# Side-chain swaps in a minibinder against a putative pre-16S rRNA nuclease

The binder covered a mostly helical surface of a putative pre-16S rRNA nuclease from Gammaproteobacteria, where tyrosines, leucines and valines lay among charged side chains. The binder itself had 64 residues and met this surface with two helices.

Target sequence: MSDIKKYNRFLAFDYGEKRTGVATGNLTMQTTQALTVLSCHNDQPNWLDIESIINEWQVEAFVVGLPLNMDGSEQEITIKAKKFGNRLHGRFGLPLFFHDERLSSVEVKEYLFELGGYKKVCQDIDAYAAELILKSFFAENLY

Starting binder: HNNSGLSPAERERERRRRRALFLIEIYLSIATKLLAKTKSKKERKNIIRITRKQIRKTIRKIQQ

In silico complex, binder last:
Amino acid sequence: MSDIKKYNRFLAFDYGEKRTGVATGNLTMQTTQALTVLSCHNDQPNWLDIESIINEWQVEAFVVGLPLNMDGSEQEITIKAKKFGNRLHGRFGLPLFFHDERLSSVEVKEYLFELGGYKKVCQDIDAYAAELILKSFFAENLY
Amino acid sequence: HNNSGLSPAERERERRRRRALFLIEIYLSIATKLLAKTKSKKERKNIIRITRKQIRKTIRKIQQ
């Protein structure tokens, strides 16, 4: 993996088989923003949509959340998230970082889930989860 | 990360405070964005209620 501090503009993903949340951020500015939710077909989002986001935001690197079990073991969705991340790197040639989602607050995931009980509020929930991944990634790598 | 001259106990307290402030910032950011796009009085009240609940839980964890 490349030195994280070489890059400023990141695109983060909360991978899911049906929907993938997307967030952008700038490491130097310490800013993050939930961006959108991409629909997935055959376990992957539309790559043209991702290309458009990369160009619009001048993305320099990717962060993909790893949905591990709390004991650290992998599950089927973890394997698919890794495959998605490797495809991002292979298609766009940008550095890829995985982020252990267990480092994200269980409390924030519970909060998002309770908000998700009101269907209209849920529509953006995956994008906020991606923003959480990126905020946590930046916080872990400040120094 | 300014832990020079701090005891291990002081560093742990500071880490807990930073994490709590990080969580509260996230809850408020999410709530603000959702309230800007939500018109229903019932839904707005529920967003506020759920957000206040989470903030109180986070504050209690600092005080233990």

Every structure and binding effect described here was predicted by computation, and none was measured. Each mutant was made from, and compared with, the baseline, meaning the best design up to that point.

## A31G + E43D + K57S

On helix 1, binder A31 grazed target Y111. On helix 2, E43 had no steady partner, and K57 formed a salt bridge with target E110.

The predicted call was much weaker binding, and the swaps were dropped. No reliable bound arrangement emerged. Glycine may have destabilised the helix, and serine could not keep the salt bridge, but neither effect was isolated.

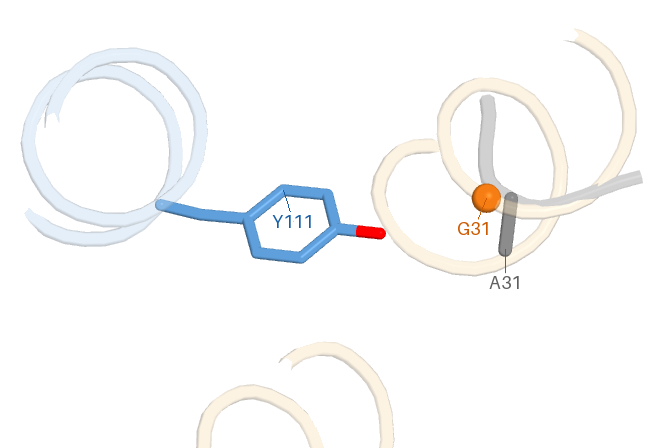
A31G near target Y111, overlaid on the earlier pose, with the old side chain gray, the new residue orange and the target blue. In every panel, a dashed line is a polar contact in that particular model; only those that persist from model to model count as bonds in the text.

## Q54H

Binder Q54, on helix 2, rested against target Y111.

As I read the prediction, this was a non-event for binding, so glutamine stayed. Histidine touched target E110 and Y111 and hydrogen-bonded to E114, while helix 1 lost contacts with target K135. Gains and losses may have cancelled.

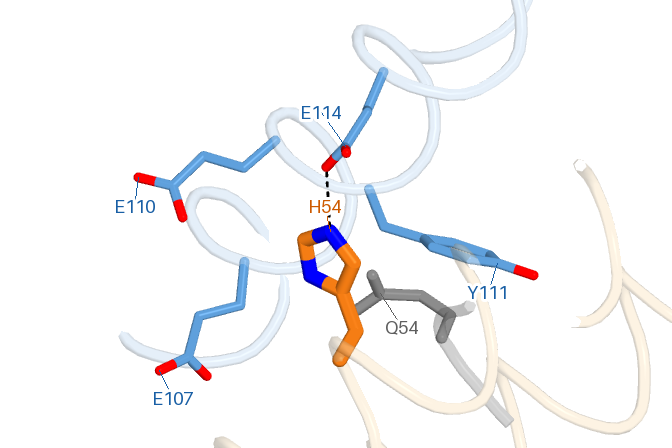
Q54H with target E107, E110, Y111 and E114.

## L23R + I26V

On helix 1, binder L23 only brushed target V108, while I26 lay against target V108 and K135.

In this mutant, the modelled interaction was favoured, and it became the baseline. R23 reached target S105, E107 and V108, and V26 kept isoleucine's partners, although binder E25 lost its salt bridge to target K135. A long, positive side chain plausibly suited the area around acidic E107, but the two swaps were not separated.

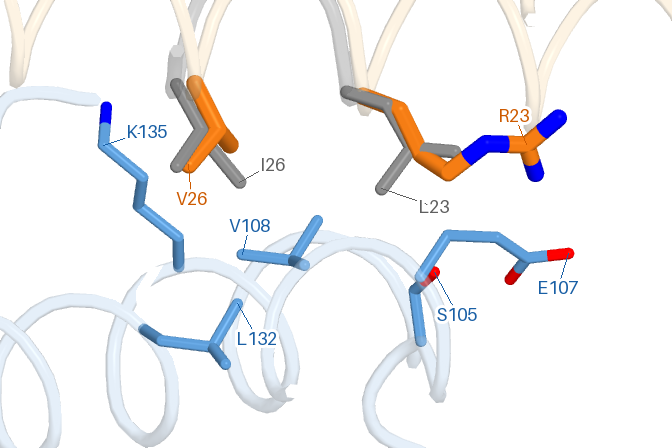
L23R + I26V with target S105, E107, V108, L132 and K135.

## E43S

Binder E43, on helix 2, now made glancing contact with target K120.

After the swap, the binder showed a predicted gain in affinity, and S43 was carried forward. Serine skimmed target K120 and V121, and binder F22 picked up target A139. These light contacts did not readily explain the gain.

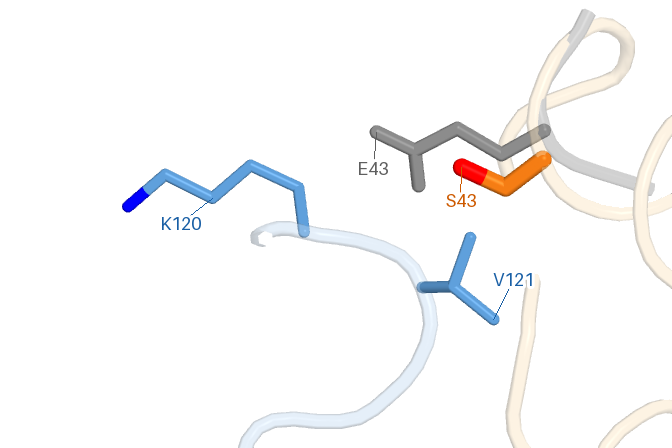
E43S with target K120 and V121.

## N2P + F22A + S29K

Binder N2 sat in a loop without a steady partner. On helix 1, F22 leaned on target K135 and A139, and S29 scarcely reached K135.

The computed call was stronger binding, and all three swaps entered the baseline. K29 hydrogen-bonded to the backbone of target T32, lay against Y128 and formed a salt bridge with E131, despite the target's positive K135 nearby. A22 still touched that lysine. The binder shifted, bringing its R18 to target Y143 and its R19 to target L103 and E140. Lysine's reach and alanine's smaller bulk may together have allowed a better fit.

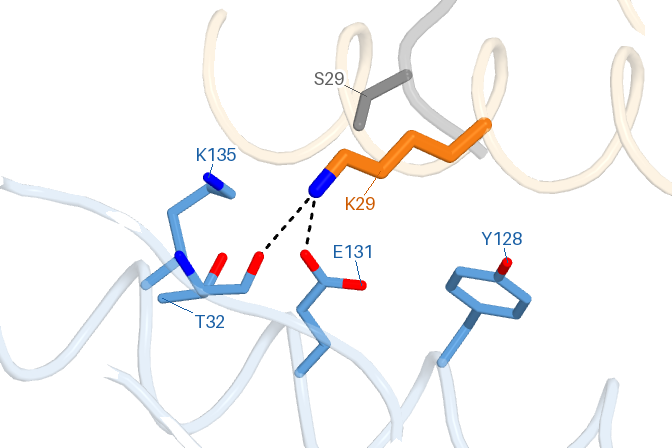
S29K with target T32, Y128, E131 and K135.

## A22F + R23L + K33R

Along helix 1, binder A22 touched target K135, R23 paired with target E107 and touched L132, and K33 lay across target C122, I125 and Y128.

I read the prediction as a large loss for binding, and the baseline stood. F22 added no partner, L23 touched target E107 without a charge to offer, and R33 kept only target Y128. Poorer charge pairing and thinner packing probably both contributed.

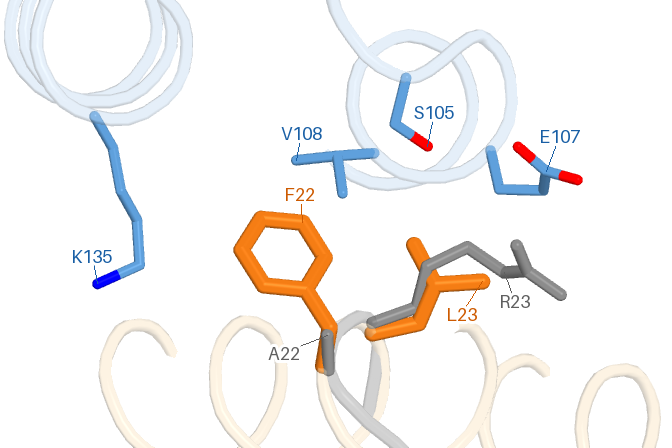
R23L and A22F with target S105, E107, V108 and K135, the old binder overlaid on the new pose.

## R23H + Y27V + K33M

Binder R23 and K33 began with those same contacts. Between them on helix 1, Y27 covered target V108 and Y111.

With these swaps, the computed interaction was strongly disfavoured, and none was kept. H23 hydrogen-bonded to target E107 but lost L132, V27 lost target V108, and M33 lost target I125. The shorter side chains may have left the interface underfilled.

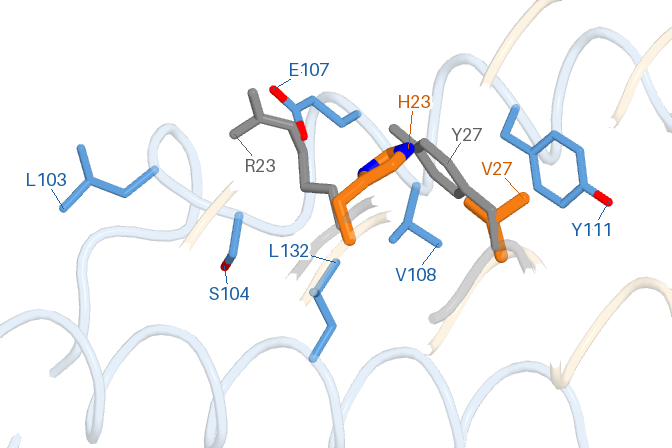
R23H and Y27V with target L103, S104, E107, V108, Y111 and L132.

## I30L + T51N

Binder I30, on helix 1, nestled among target Y111, L112, I125 and Y128. From helix 2, T51 both touched and hydrogen-bonded to target Y111.

After these swaps, predicted affinity fell far below the baseline, which was retained. L30 exchanged target Y111 and L112 for L115, and N51 kept only the hydrogen bond. Binder R23 also lost target E107. Loosening both helices around target Y111 at once may have been costly.

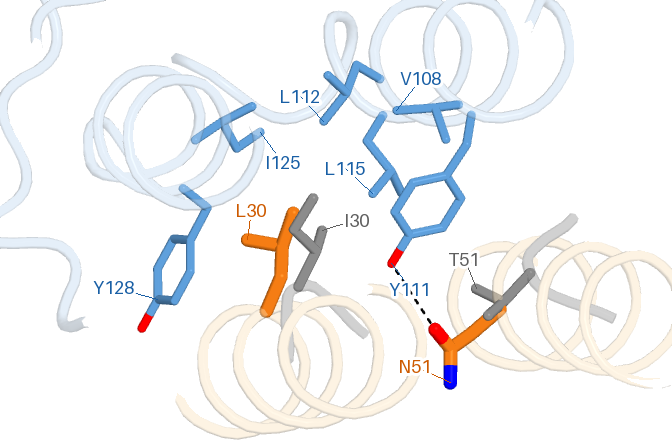
I30L + T51N with target V108, Y111, L112, L115, I125 and Y128.

## K29R + A31K

On helix 1, binder K29 linked target T32, Y128 and E131, while A31 grazed target Y111.

The predicted verdict was sharply reduced binding, and the pair was discarded. R29 kept target Y128 and the E131 salt bridge but lost the backbone hydrogen bond to T32. K31 gained no partner. Arginine's broader tip may have fitted poorly, though the added lysine could also have been responsible.

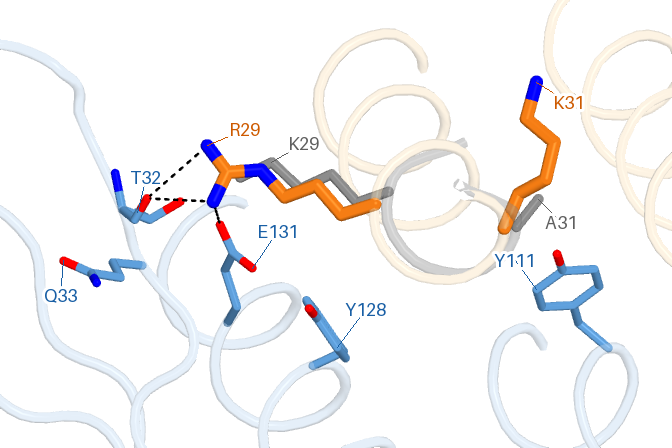
K29R + A31K with target T32, Q33, Y111, Y128 and E131.

## R23Y

Binder R23, on helix 1, touched target L132 and formed a salt bridge with E107.

To my eye, the prediction showed a large loss for binding, so arginine stayed. Tyrosine touched target S104, E107 and L132, but could not pair charges, and binder Y27 lost target V108. This lone swap suggested that bulk could not replace arginine's combination of charge and flexible reach.

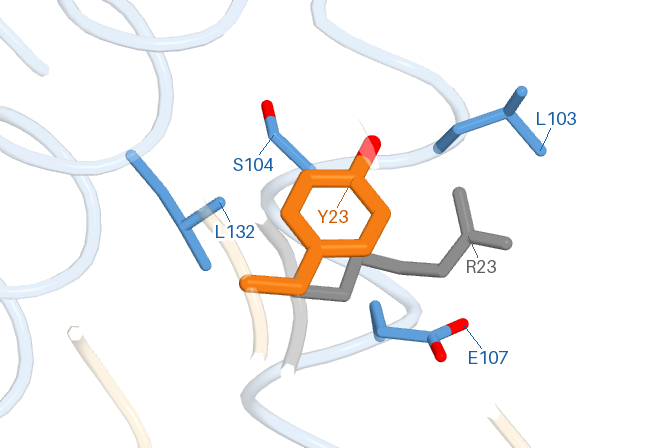
R23Y with target L103, S104, E107 and L132.

## L34W + N46V + Q54I

Binder L34, on helix 1, fitted among target L115, K119, C122 and I125. On helix 2, N46 hydrogen-bonded to target Y118, and Q54 to the backbone of target E107.

In this mutant, the modelled interaction was heavily disfavoured, and the baseline held. The binder could not be placed with confidence. Tryptophan may have been too large for the site, and neither valine nor isoleucine could supply a side-chain hydrogen bond.

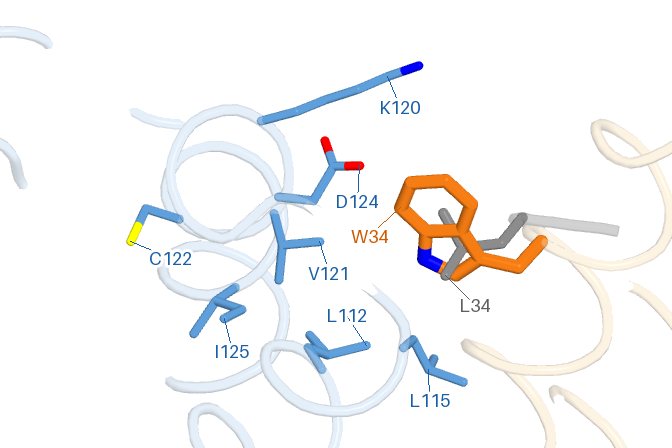
L34W with target L112, L115, K120, V121, C122, D124 and I125.

## I47R + I50R

On helix 2, binder I47 touched target Y118, and I50 sat among target Y111, E114, L115 and Y118.

After the swaps, the binder showed a steep loss in computed affinity, and both isoleucines stayed. R47 hydrogen-bonded to the target backbone at L115 and G116, and R50 at E114, but neither packed against the tyrosines. The new bonds probably could not repay the cost of putting charges on a largely nonpolar patch.

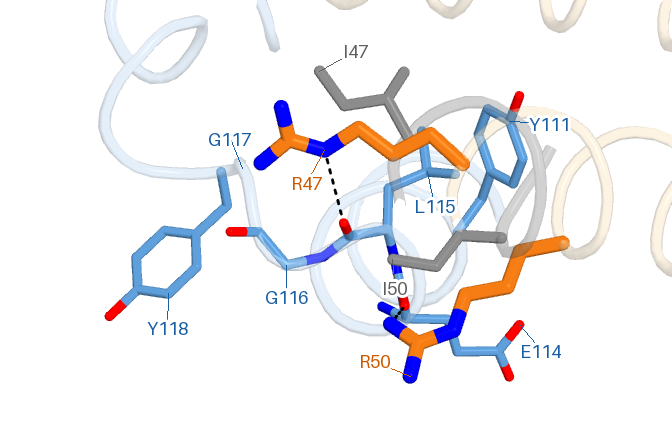
I47R + I50R with target Y111, E114, L115, G116, G117 and Y118.

## R23L + Y27R + S43E

On helix 1, binder R23 met target E107 and L132, and Y27 met target V108 and Y111. On helix 2, S43 by now rested on target Y118.

The predicted call was far weaker binding, and the mutant was set aside. No dependable pose was found. Two swaps reversed changes adopted earlier and the third replaced an aromatic ring with a charge, so any could have contributed.

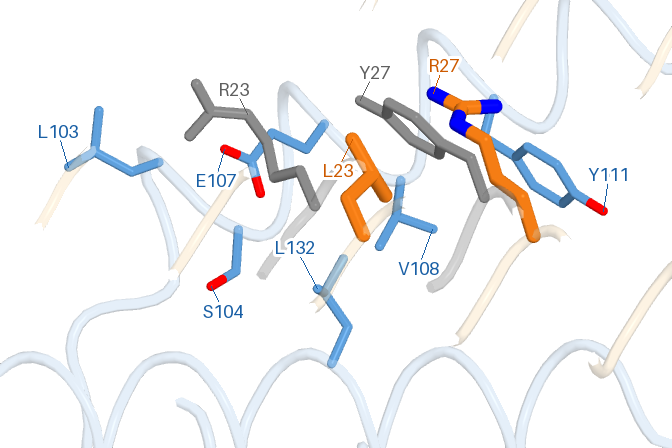
R23L and Y27R with target L103, S104, E107, V108, Y111 and L132.

## H1V

Binder H1, in the loop at the start of the chain, had no lasting target contact.

I saw no real change in predicted binding, and the swap was not adopted. Valine found no partner either, which probably explained the indifference.

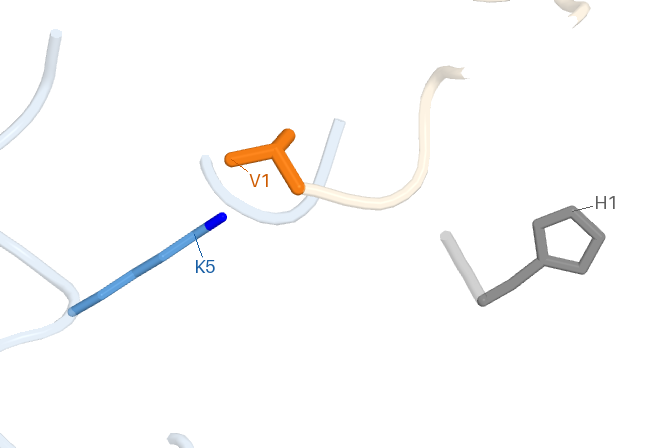
H1V with target K5, the old binder overlaid on the new pose.

## A22L + I30A

On helix 1, binder A22 touched target K135, and I30 contacted target Y111, L112, I125 and Y128.

With this pair, the computed interaction was essentially unaffected, and the baseline remained. L22 still met target K135, while A30 kept only target I125 and Y128. Binder R15 gained a salt bridge to target E140. Either isoleucine's bulk was dispensable or other changes compensated.

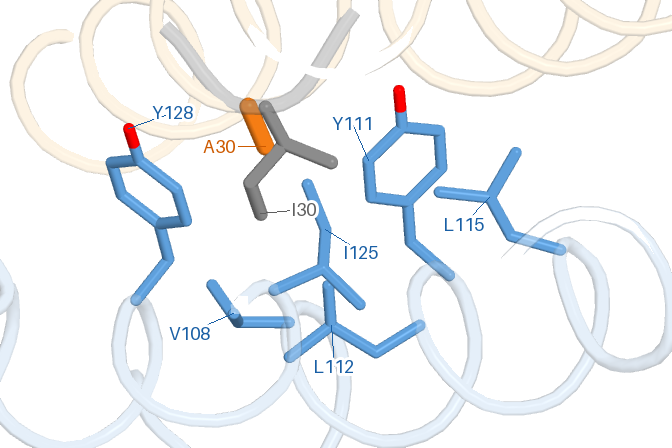
I30A with target V108, Y111, L112, L115, I125 and Y128.

## R19H

Binder R19, on helix 1, hydrogen-bonded to the backbone of target L103 and formed a salt bridge with E140.

After the swap, predicted affinity was about level with the baseline, which kept arginine. Histidine hydrogen-bonded to target S136 and E140, and binder R15 took over the salt bridge. One polar network apparently substituted for another.

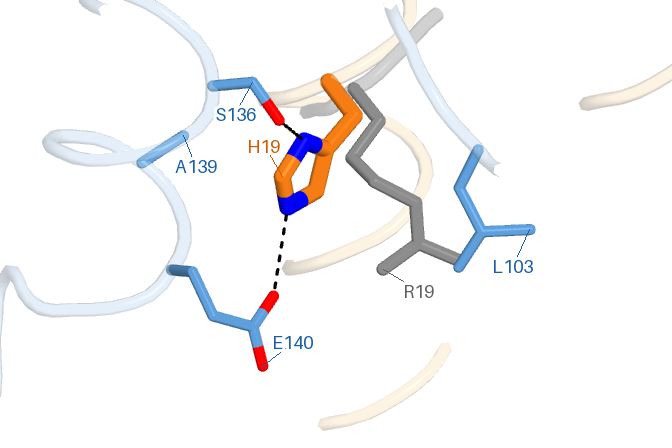
R19H with target L103, S136, A139 and E140.

## T58S

Binder T58, on helix 2, lightly brushed target E107.

The computed call was no appreciable effect on binding, and threonine stayed. Serine had no steady partner. Binder R23 lost its salt bridge to target E107, while binder K53 gained one to target E114, perhaps an even trade.

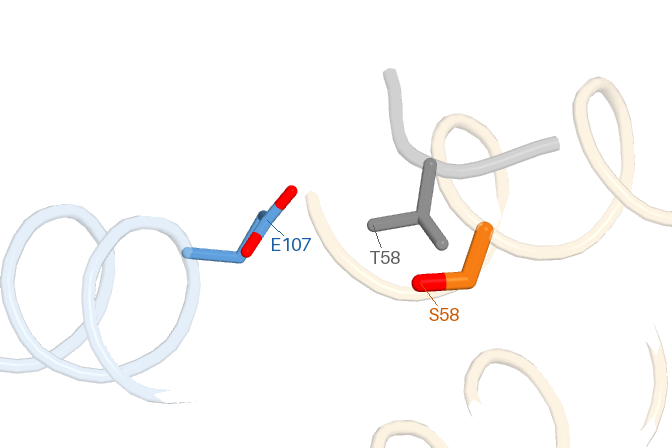
T58S with target E107.

## The resulting design

The best design came from the N2P + F22A + S29K mutant, which also carried L23R, I26V and E43S. Its predicted binding was far better than that of the start, and its interface was modelled with confidence.

Final binder: HPNSGLSPAERERERRRRRALARIEVYLKIATKLLAKTKSKKSRKNIIRITRKQIRKTIRKIQQ

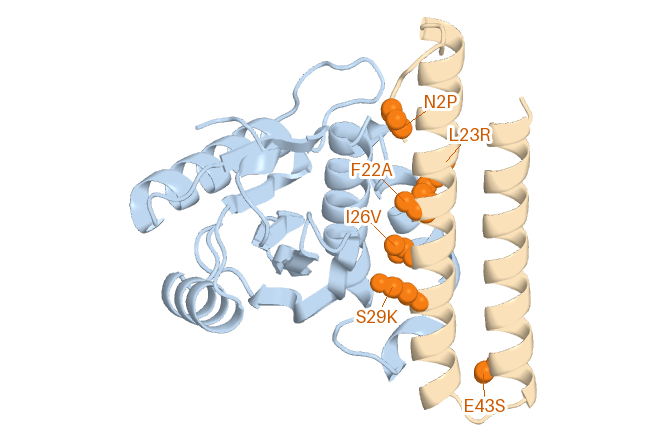
The final complex, with the target pale blue, the binder pale orange and side chains that differ from the start as orange spheres.

## What this target wants from a binder

The predictions favoured a nonpolar centre, with binder V26, Y27, I30, L34, I47 and I50 covering the target surface around Y111, L115, Y118 and Y128. Binder N46, T51 and Q54 added hydrogen bonds, and K33 added packing. Much of this evidence came from combined swaps, and position 30 tolerated alanine alongside A22L.

Around that centre, the predictions favoured arginine at binder position 23, beside target E107, and lysine at 29, reaching target T32 and E131. Single swaps supported arginine over tyrosine at 23 and serine over glutamate at 43. Binder positions 1, 19, 54 and 58 each accepted an alternative with little change.

The changes to avoid, by these predictions, were replacing binder R23 and, less certainly, putting charges at 27, 47 or 50 or a very bulky residue at 34. New hydrogen bonds alone were no guarantee of better predicted binding when nonpolar packing was lost.